The target, a bacterial antibiotic biosynthesis monooxygenase: MQQLTIIATLVAKPGKSEALGQALLALVPPSRAEEGCINYDLHHSLSDANTWVVYENWVSKAALEYHFATPHFQAFSQQLGDLIDGSVGLQELQMVSSKA

The starting binder, an antibody Fv: VH: EVQLVQSGAEVKKPGSSVKVSCKASGYSISSHEMSWVRQAPGQGLEWMGEIILILGRLYYAQKFQGRVTITADESTSTAYMELSSLRSEDTAVYYCARLLRLSSSDGGYWGQGTLVTVSS VL: NFMLTQPHSVSESPGKTVTISCTRSSGSFGYGNVQWYQQRPGSAPTTVIYREDTRSSGVPDRFSGSIDSSSNSASLTISGLKTEDEADYYCQSWDSDLEVLVFGGGTKLTVL

Folding the sequences together gives this model.
Amino acid sequence: MQQLTIIATLVAKPGKSEALGQALLALVPPSRAEEGCINYDLHHSLSDANTWVVYENWVSKAALEYHFATPHFQAFSQQLGDLIDGSVGLQELQMVSSKA
Amino acid sequence: EVQLVQSGAEVKKPGSSVKVSCKASGYSISSHEMSWVRQAPGQGLEWMGEIILILGRLYYAQKFQGRVTITADESTSTAYMELSSLRSEDTAVYYCARLLRLSSSDGGYWGQGTLVTVSS
Amino acid sequence: NFMLTQPHSVSESPGKTVTISCTRSSGSFGYGNVQWYQQRPGSAPTTVIYREDTRSSGVPDRFSGSIDSSSNSASLTISGLKTEDEADYYCQSWDSDLEVLVFGGGTKLTVL
């Protein structure tokens, strides 16, 4: 199994940035509690108030897919149609440098 | 209540294309996966691919890569599967389904099926 | 890709217990990654078990599921067999690295 790095980018609808940030903040603690989660770190863009980014590492791609099936992610995903334009921008990366 | 309602049966000639629709109600199609599965007469279930709108992801089974196109329209809550270059072997019932690849606490849902007959 | 192998058919008498196996050729059923579907002739499939052992709404508790990691095999067990259980049963799993979803070949259950 290979560790998977995720950069998840979410762009809020106009006027929805604060609501998106709160929904994402509520997702952080239960996501970090998942056995397969290495880190789950929410960021707000310094250059675009509507852009939010989650920096994530999972022990495997299967662990990430389990995350999508959890009650906390399902509750979050049900809100997204009202909060973001389009889809979550999901970049899958493999870390090639050694861990710091 | 979740319902998946598919377009009606079609008769097609070899070499043509078919586009099957699947209208979802009772949930947001953007928050769940939508798979396409077919079943030839007397045969088992065969996965063709899926779309996950919230993640902007498309997956195609290797067998159908290059012939199948899966799309969705959130405004009409409708998913589509288009299969091109039809052959007699493509005669099957085509299902849309919300399968448990990535999500669902309710075990998934199936459309009623769409019979596509390919004959000359 | 990987394969899911099921027996072609099984049969058992009313009131008895039957077990339908589903063996995965490579990779694992990690995170309980097996679903079971029931299909009666002329009908669409319906989900009976998901995530290894969770029954879909309305499915009787005589249906149960399990995974045996040592044999890399999943099982659907139906106790107290009834004639209405006569159907085709399919297992299904996926592989995240291969990005593929696979059905087993199906098992025809006959209740004699």

The site spans a mostly helical stretch from Lys61 to Gly81 and a strand carrying Val88, Leu90 and Glu92. It mixes charged residues, such as Lys61 and Glu65, with the aromatic Tyr66, Phe68 and Phe73. Binder residues are marked H: for heavy chain or L: for light chain and are numbered sequentially along each; target residues have no prefix. All structures and changes in binding here come from prediction, not measurement.

What does isoleucine in place of L:Tyr31, in CDR-L1, do?

It is predicted to be harmful. The tyrosine lies against Ala62, Ala63 and Tyr66, whereas the isoleucine design cannot be placed reliably. A shorter, branched side chain may be unable to cover this helical surface as a flat ring does.

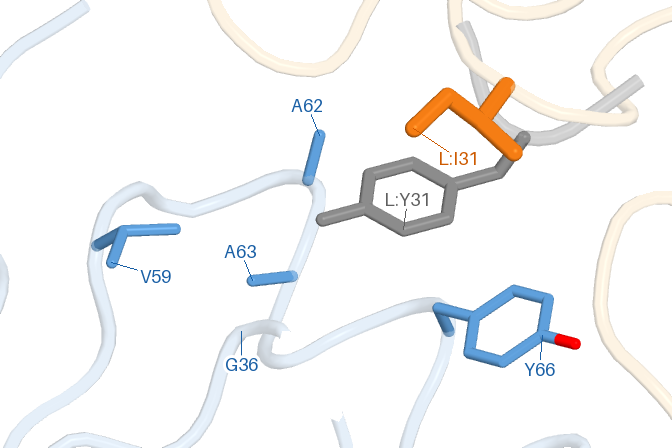
Isoleucine (orange) in place of L:Tyr31 (gray), with target residues in blue, including Ala62, Ala63 and Tyr66. Throughout, dashed lines are the polar contacts of just the one model drawn; the text counts only contacts that most of the models share.

How does alanine in place of L:Ser96, in CDR-L3, fare?

This design is a better predicted binder and becomes the current lead. Alanine keeps serine's packing against Lys61 and Ala62 and trades a hydrogen bond to Glu65 for simple contact. Glu65 gains a salt bridge with H:Arg57, so removing the hydroxyl may free it for a charged partner.

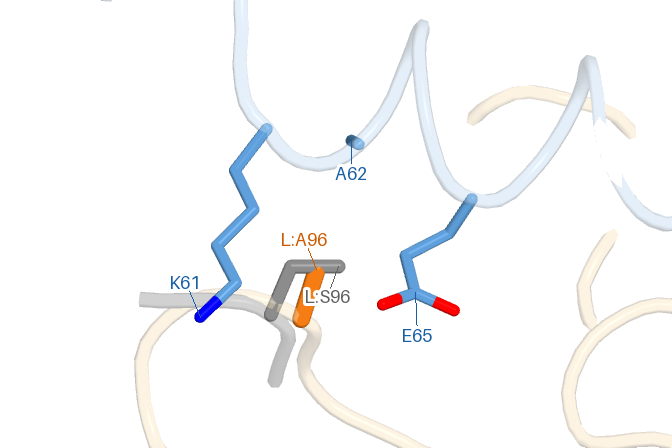
Alanine in place of L:Ser96, with Lys61, Ala62 and Glu65.

What follows from arginine in place of H:Leu102, in CDR-H3?

The design underperforms in silico. Leucine rests on Glu65, Tyr66 and Ala69; arginine adds a hydrogen bond to the Glu65 backbone but loses Ala69. It forms no salt bridge, so the cost of partly burying its charge probably goes unpaid.

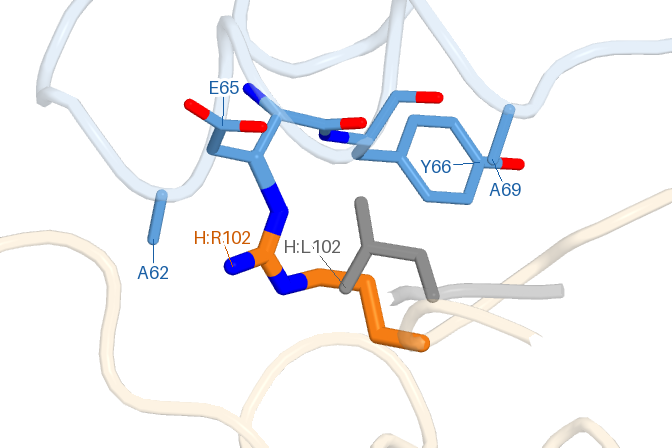
Arginine in place of H:Leu102, with Glu65, Tyr66 and Ala69.

Does threonine in place of H:Ser105, in CDR-H3, change anything?

It is predicted to be harmless but no improvement, and the lead stands. Serine has no lasting contact, while threonine, with its extra methyl group, reaches Pro71. The bridge from H:Arg57 to Glu65 disappears, perhaps offsetting that gain.

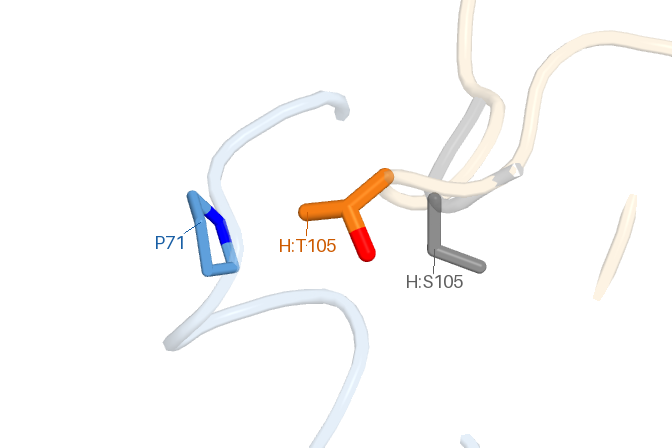
Threonine in place of H:Ser105, with Pro71.

What about phenylalanine in place of L:Tyr31?

The design is predicted to bind worse. Phenylalanine touches Ala62, Ala63 and Tyr66 just as tyrosine does, so the contacts do not explain the drop. The hydroxyl, the only chemical difference, seems to contribute something.

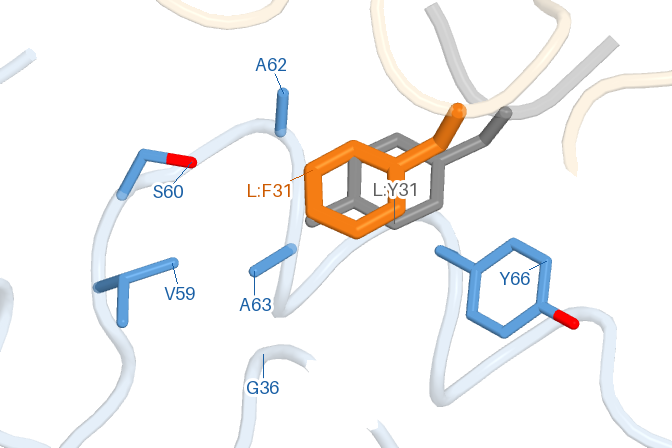
Phenylalanine in place of L:Tyr31, with Ala62, Ala63 and Tyr66.

What is the effect of asparagine in place of H:Arg57, in CDR-H2?

The mutation is predicted to be very damaging. Arginine forms salt bridges with Glu65 and Glu92, and with asparagine the modelled arrangement becomes uncertain. A short, neutral amide presumably lacks both the reach and the charge to join these carboxylates.

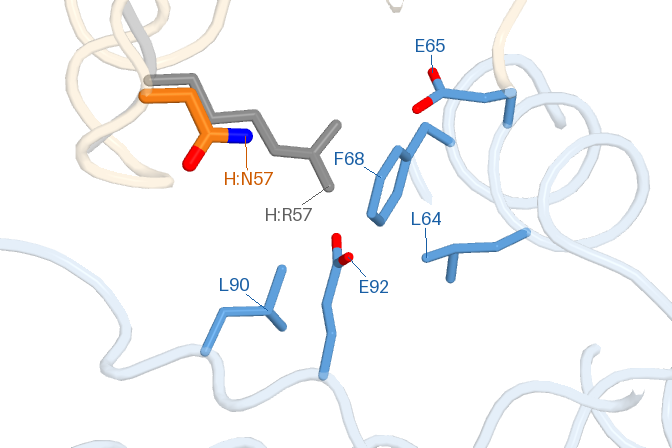
Asparagine in place of H:Arg57, with Glu65, Phe68, Leu90 and Glu92.

How does glutamine in place of H:Ser31, in CDR-H1, compare with the lead?

It gives a poorer predicted binder. Serine simply sits against Ser77, whereas glutamine touches Ser77 and Gln78 and hydrogen bonds to the backbone of both. These added contacts do not account for the result, though confining a long, flexible side chain may carry a cost.

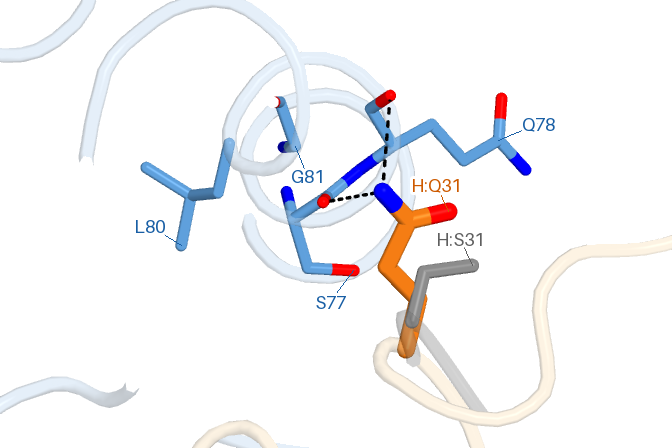
Glutamine in place of H:Ser31, with Ser77, Gln78, Leu80 and Gly81.

What happens with proline in place of H:Leu53, in CDR-H2?

The mutation is predicted to be advantageous and joins L:Ala96 in the current lead. Both residues only graze Ser87, so direct contact offers no explanation. Proline restricts the backbone and may steady the loop that presents H:Ile54, H:Leu55 and H:Arg57 to the target.

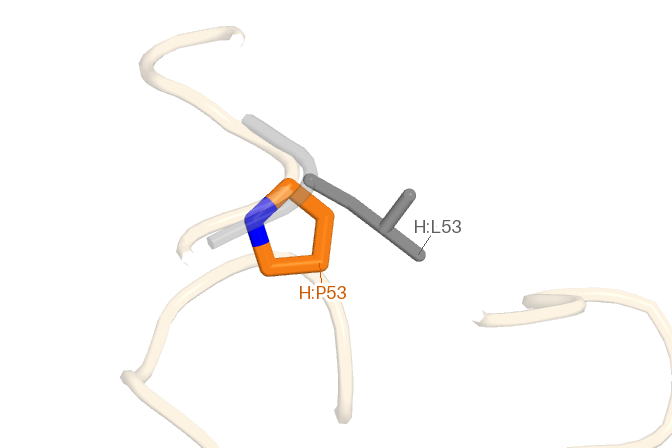
Proline in place of H:Leu53, with no target residue near enough to show.

How does the design respond to histidine in place of L:Tyr31?

It is predicted to bind worse. Histidine maintains none of tyrosine's contacts with Ala62, Ala63 and Tyr66. Taken with isoleucine and phenylalanine, this smaller, more polar ring suggests that the patch prefers a large ring and a hydroxyl together.

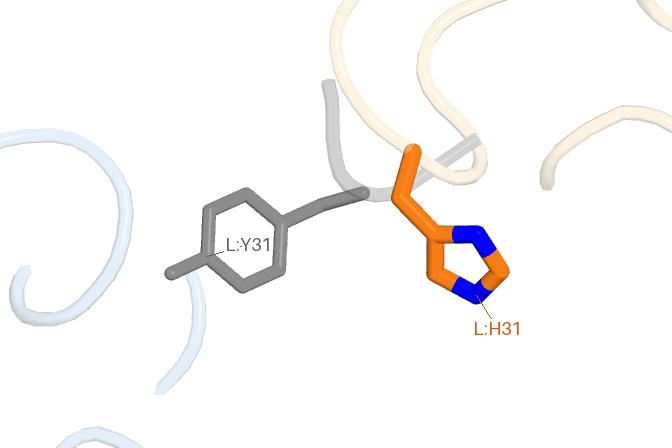
Histidine in place of L:Tyr31, with the earlier binder overlaid on the new pose and no target residue near enough to show.

What does tyrosine in place of L:Glu99, in CDR-L3, do?

It makes a far poorer predicted binder. Glutamate pairs with the charge of Lys61, while tyrosine rests against that lysine and hydrogen bonds to Glu92. Neither this nor a new backbone hydrogen bond from H:Ser31 to Ser77 appears to make up for the lost salt bridge.

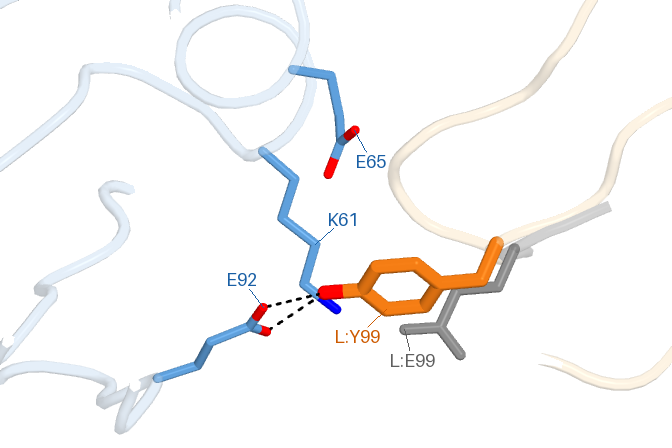
Tyrosine in place of L:Glu99, with Lys61, Glu65 and Glu92.

How does glycine in place of H:Ser31 fare on the current lead?

The design underperforms in silico, and serine stays. Serine only brushes Ser77 and Gln78 here, whereas glycine makes a backbone hydrogen bond to Ser77. Elsewhere H:His32 gains a hydrogen bond to Gln74, and H:Leu102 shifts from Phe68 to Tyr66. Reduced cover for the hydrophobic Phe68 may outweigh the new bonds.

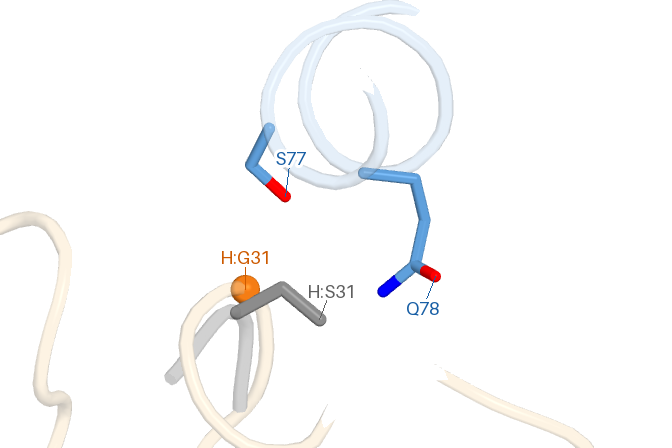
Glycine in place of H:Ser31, with Ser77 and Gln78.

What comes of leucine in place of L:Ala96?

It is predicted to be very harmful. Alanine fits against Lys61, Ala62 and Glu65, but the leucine design has no dependable placement. Since alanine also ranks above serine, the likely reading is a tight space suited to a small, nonpolar group.

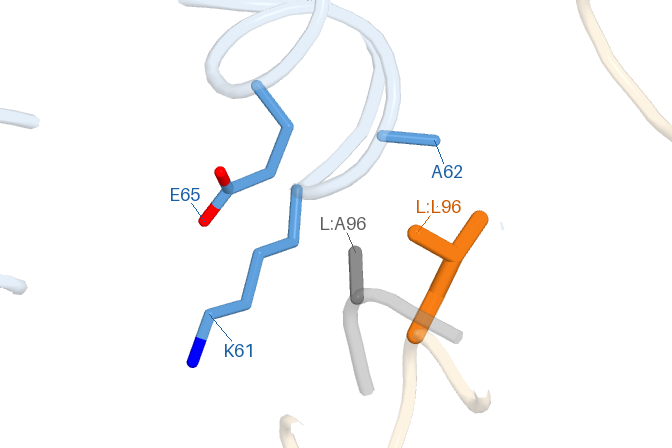
Leucine in place of L:Ala96, overlaid on the earlier design's pose, with Lys61, Ala62 and Glu65.

What is the effect of isoleucine in place of L:Thr54, in CDR-L2?

It is predicted to be tolerated, with no clear benefit, and is not kept. Neither residue holds a contact with the target, which probably explains the indifference, although H:Ser31 does settle against Ser77.

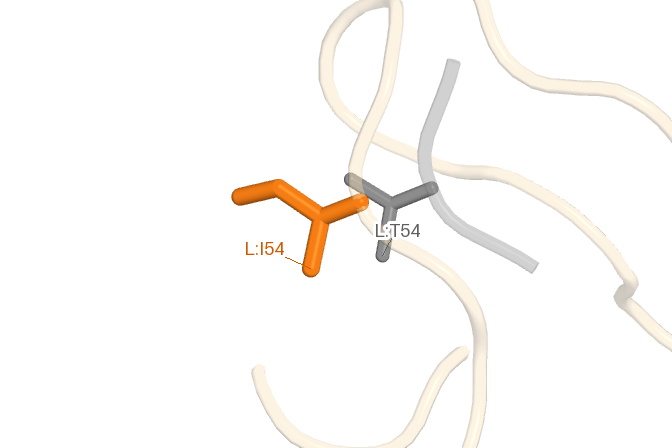
Isoleucine in place of L:Thr54, with no target residue near enough to show.

Does lysine in place of H:Arg101, in CDR-H3, make a difference?

The design is predicted to bind worse. Lysine preserves the salt bridge with Glu65, and H:Ser31 and H:His32 gain hydrogen bonds to Ser77 and Gln74, so the contacts leave the loss unexplained. Arginine's broad guanidinium group may engage the carboxylate better than a single amine can.

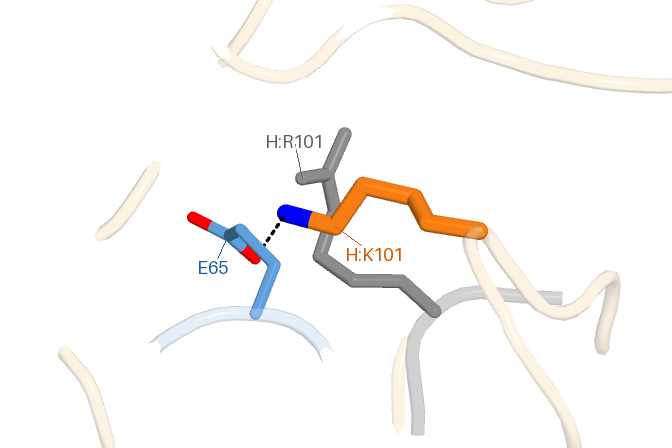
Lysine in place of H:Arg101, with Glu65.

What about tryptophan in place of H:Ile52, in CDR-H2?

This design outperforms the current lead in silico and replaces it. Isoleucine makes no sustained contact, but the larger indole reaches Phe68 and Phe73, plausibly burying their aromatic surface. H:Leu102 lets go of Phe68, while H:Ser31 gains packing and a backbone hydrogen bond at Ser77, and H:His32 bonds to Gln74.

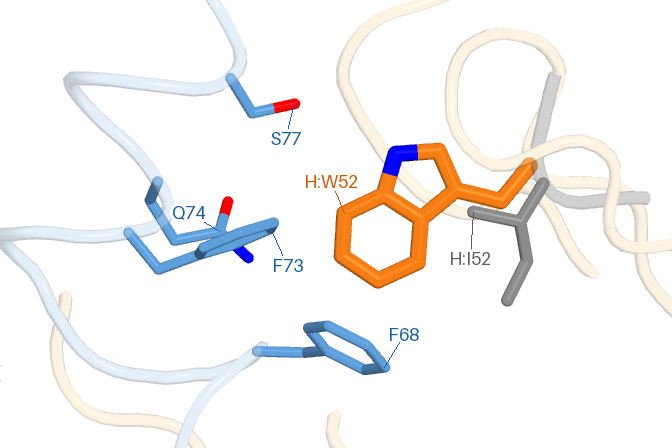
Tryptophan in place of H:Ile52, with Phe68, Phe73, Gln74 and Ser77.

What happens with glutamate in place of L:Trp94, in CDR-L3?

The design is predicted to bind far worse. Tryptophan makes only glancing contact with Glu65, but glutamate sets a negative charge beside it. Repulsion is the likely cause, and new packing between L:Glu99 and Lys61 does not compensate.

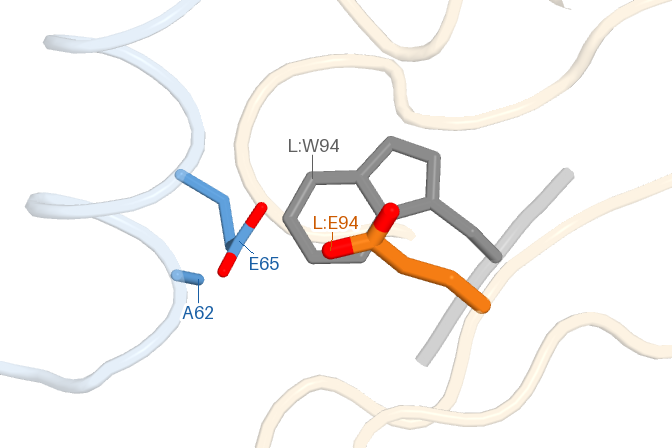
Glutamate in place of L:Trp94, with Ala62 and Glu65.

What does glycine in place of H:Ser31 do on the current lead?

Here it is predicted to be helpful, and it is kept. Serine's packing against Ser77 and Gln78 goes, but backbone hydrogen bonding extends from Ser77 to Gln78 as well. H:Tyr27 now meets Gln78, and H:Trp52 hydrogen bonds to Ser77. Only H:Trp52 separates this design from the earlier glycine design; with the indole covering Phe68, glycine may let CDR-H1 draw closer without the former cost.

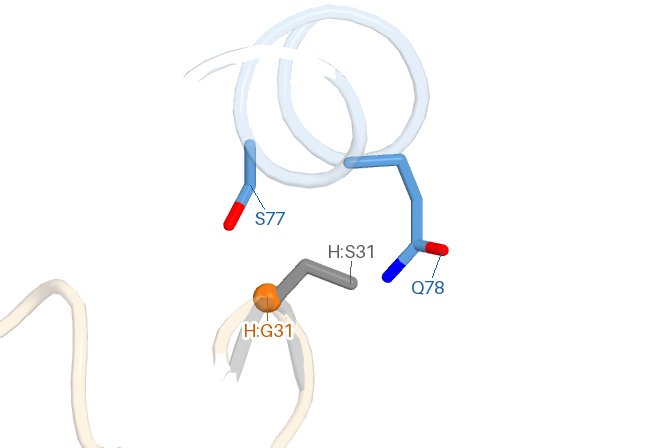
Glycine in place of H:Ser31, with Ser77 and Gln78.

The best design overall carries L:Ala96, H:Pro53, H:Trp52 and H:Gly31. It is a far better predicted binder than the start, and its interface is modelled with confidence.

Its sequence: VH: EVQLVQSGAEVKKPGSSVKVSCKASGYSISGHEMSWVRQAPGQGLEWMGEIWPILGRLYYAQKFQGRVTITADESTSTAYMELSSLRSEDTAVYYCARLLRLSSSDGGYWGQGTLVTVSS VL: NFMLTQPHSVSESPGKTVTISCTRSSGSFGYGNVQWYQQRPGSAPTTVIYREDTRSSGVPDRFSGSIDSSSNSASLTISGLKTEDEADYYCQSWDADLEVLVFGGGTKLTVL

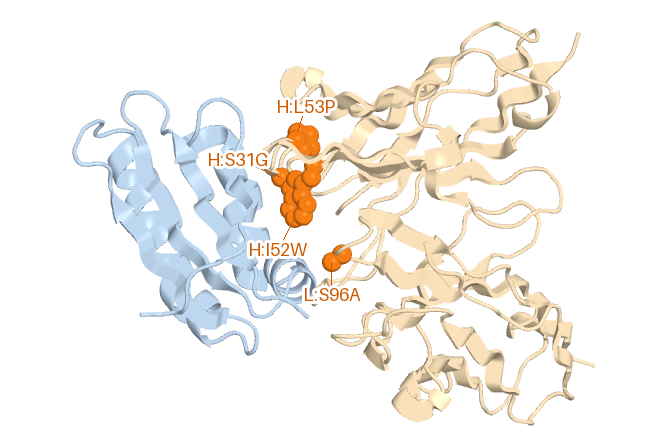
The final complex, with the target pale blue, the binder pale orange and the side chains that differ from the start as orange spheres.

What does this target want from a binder?

The predictions favor complementary charges: arginine at H:57 for Glu65 and glutamate at L:99 for Lys61. They also prefer arginine to lysine at H:101, although its salt bridge is not seen in the final model. For the nonpolar surface, they favor tryptophan at H:52 over Phe68 and Phe73, with tyrosine at L:31 and leucine at H:102 against Tyr66. H:Ile54 and H:Leu55, never varied, extend this cover toward Leu80 and Val88. Alanine suits L:96, proline suits the loop at H:53, and glycine suits H:31, though only alongside H:Trp52.

The predictions disfavor removing the charge at H:57 or L:99, placing an acid beside Glu65, adding bulk at L:96 or H:31, and trading nonpolar packing at H:102 for an unpaired charge.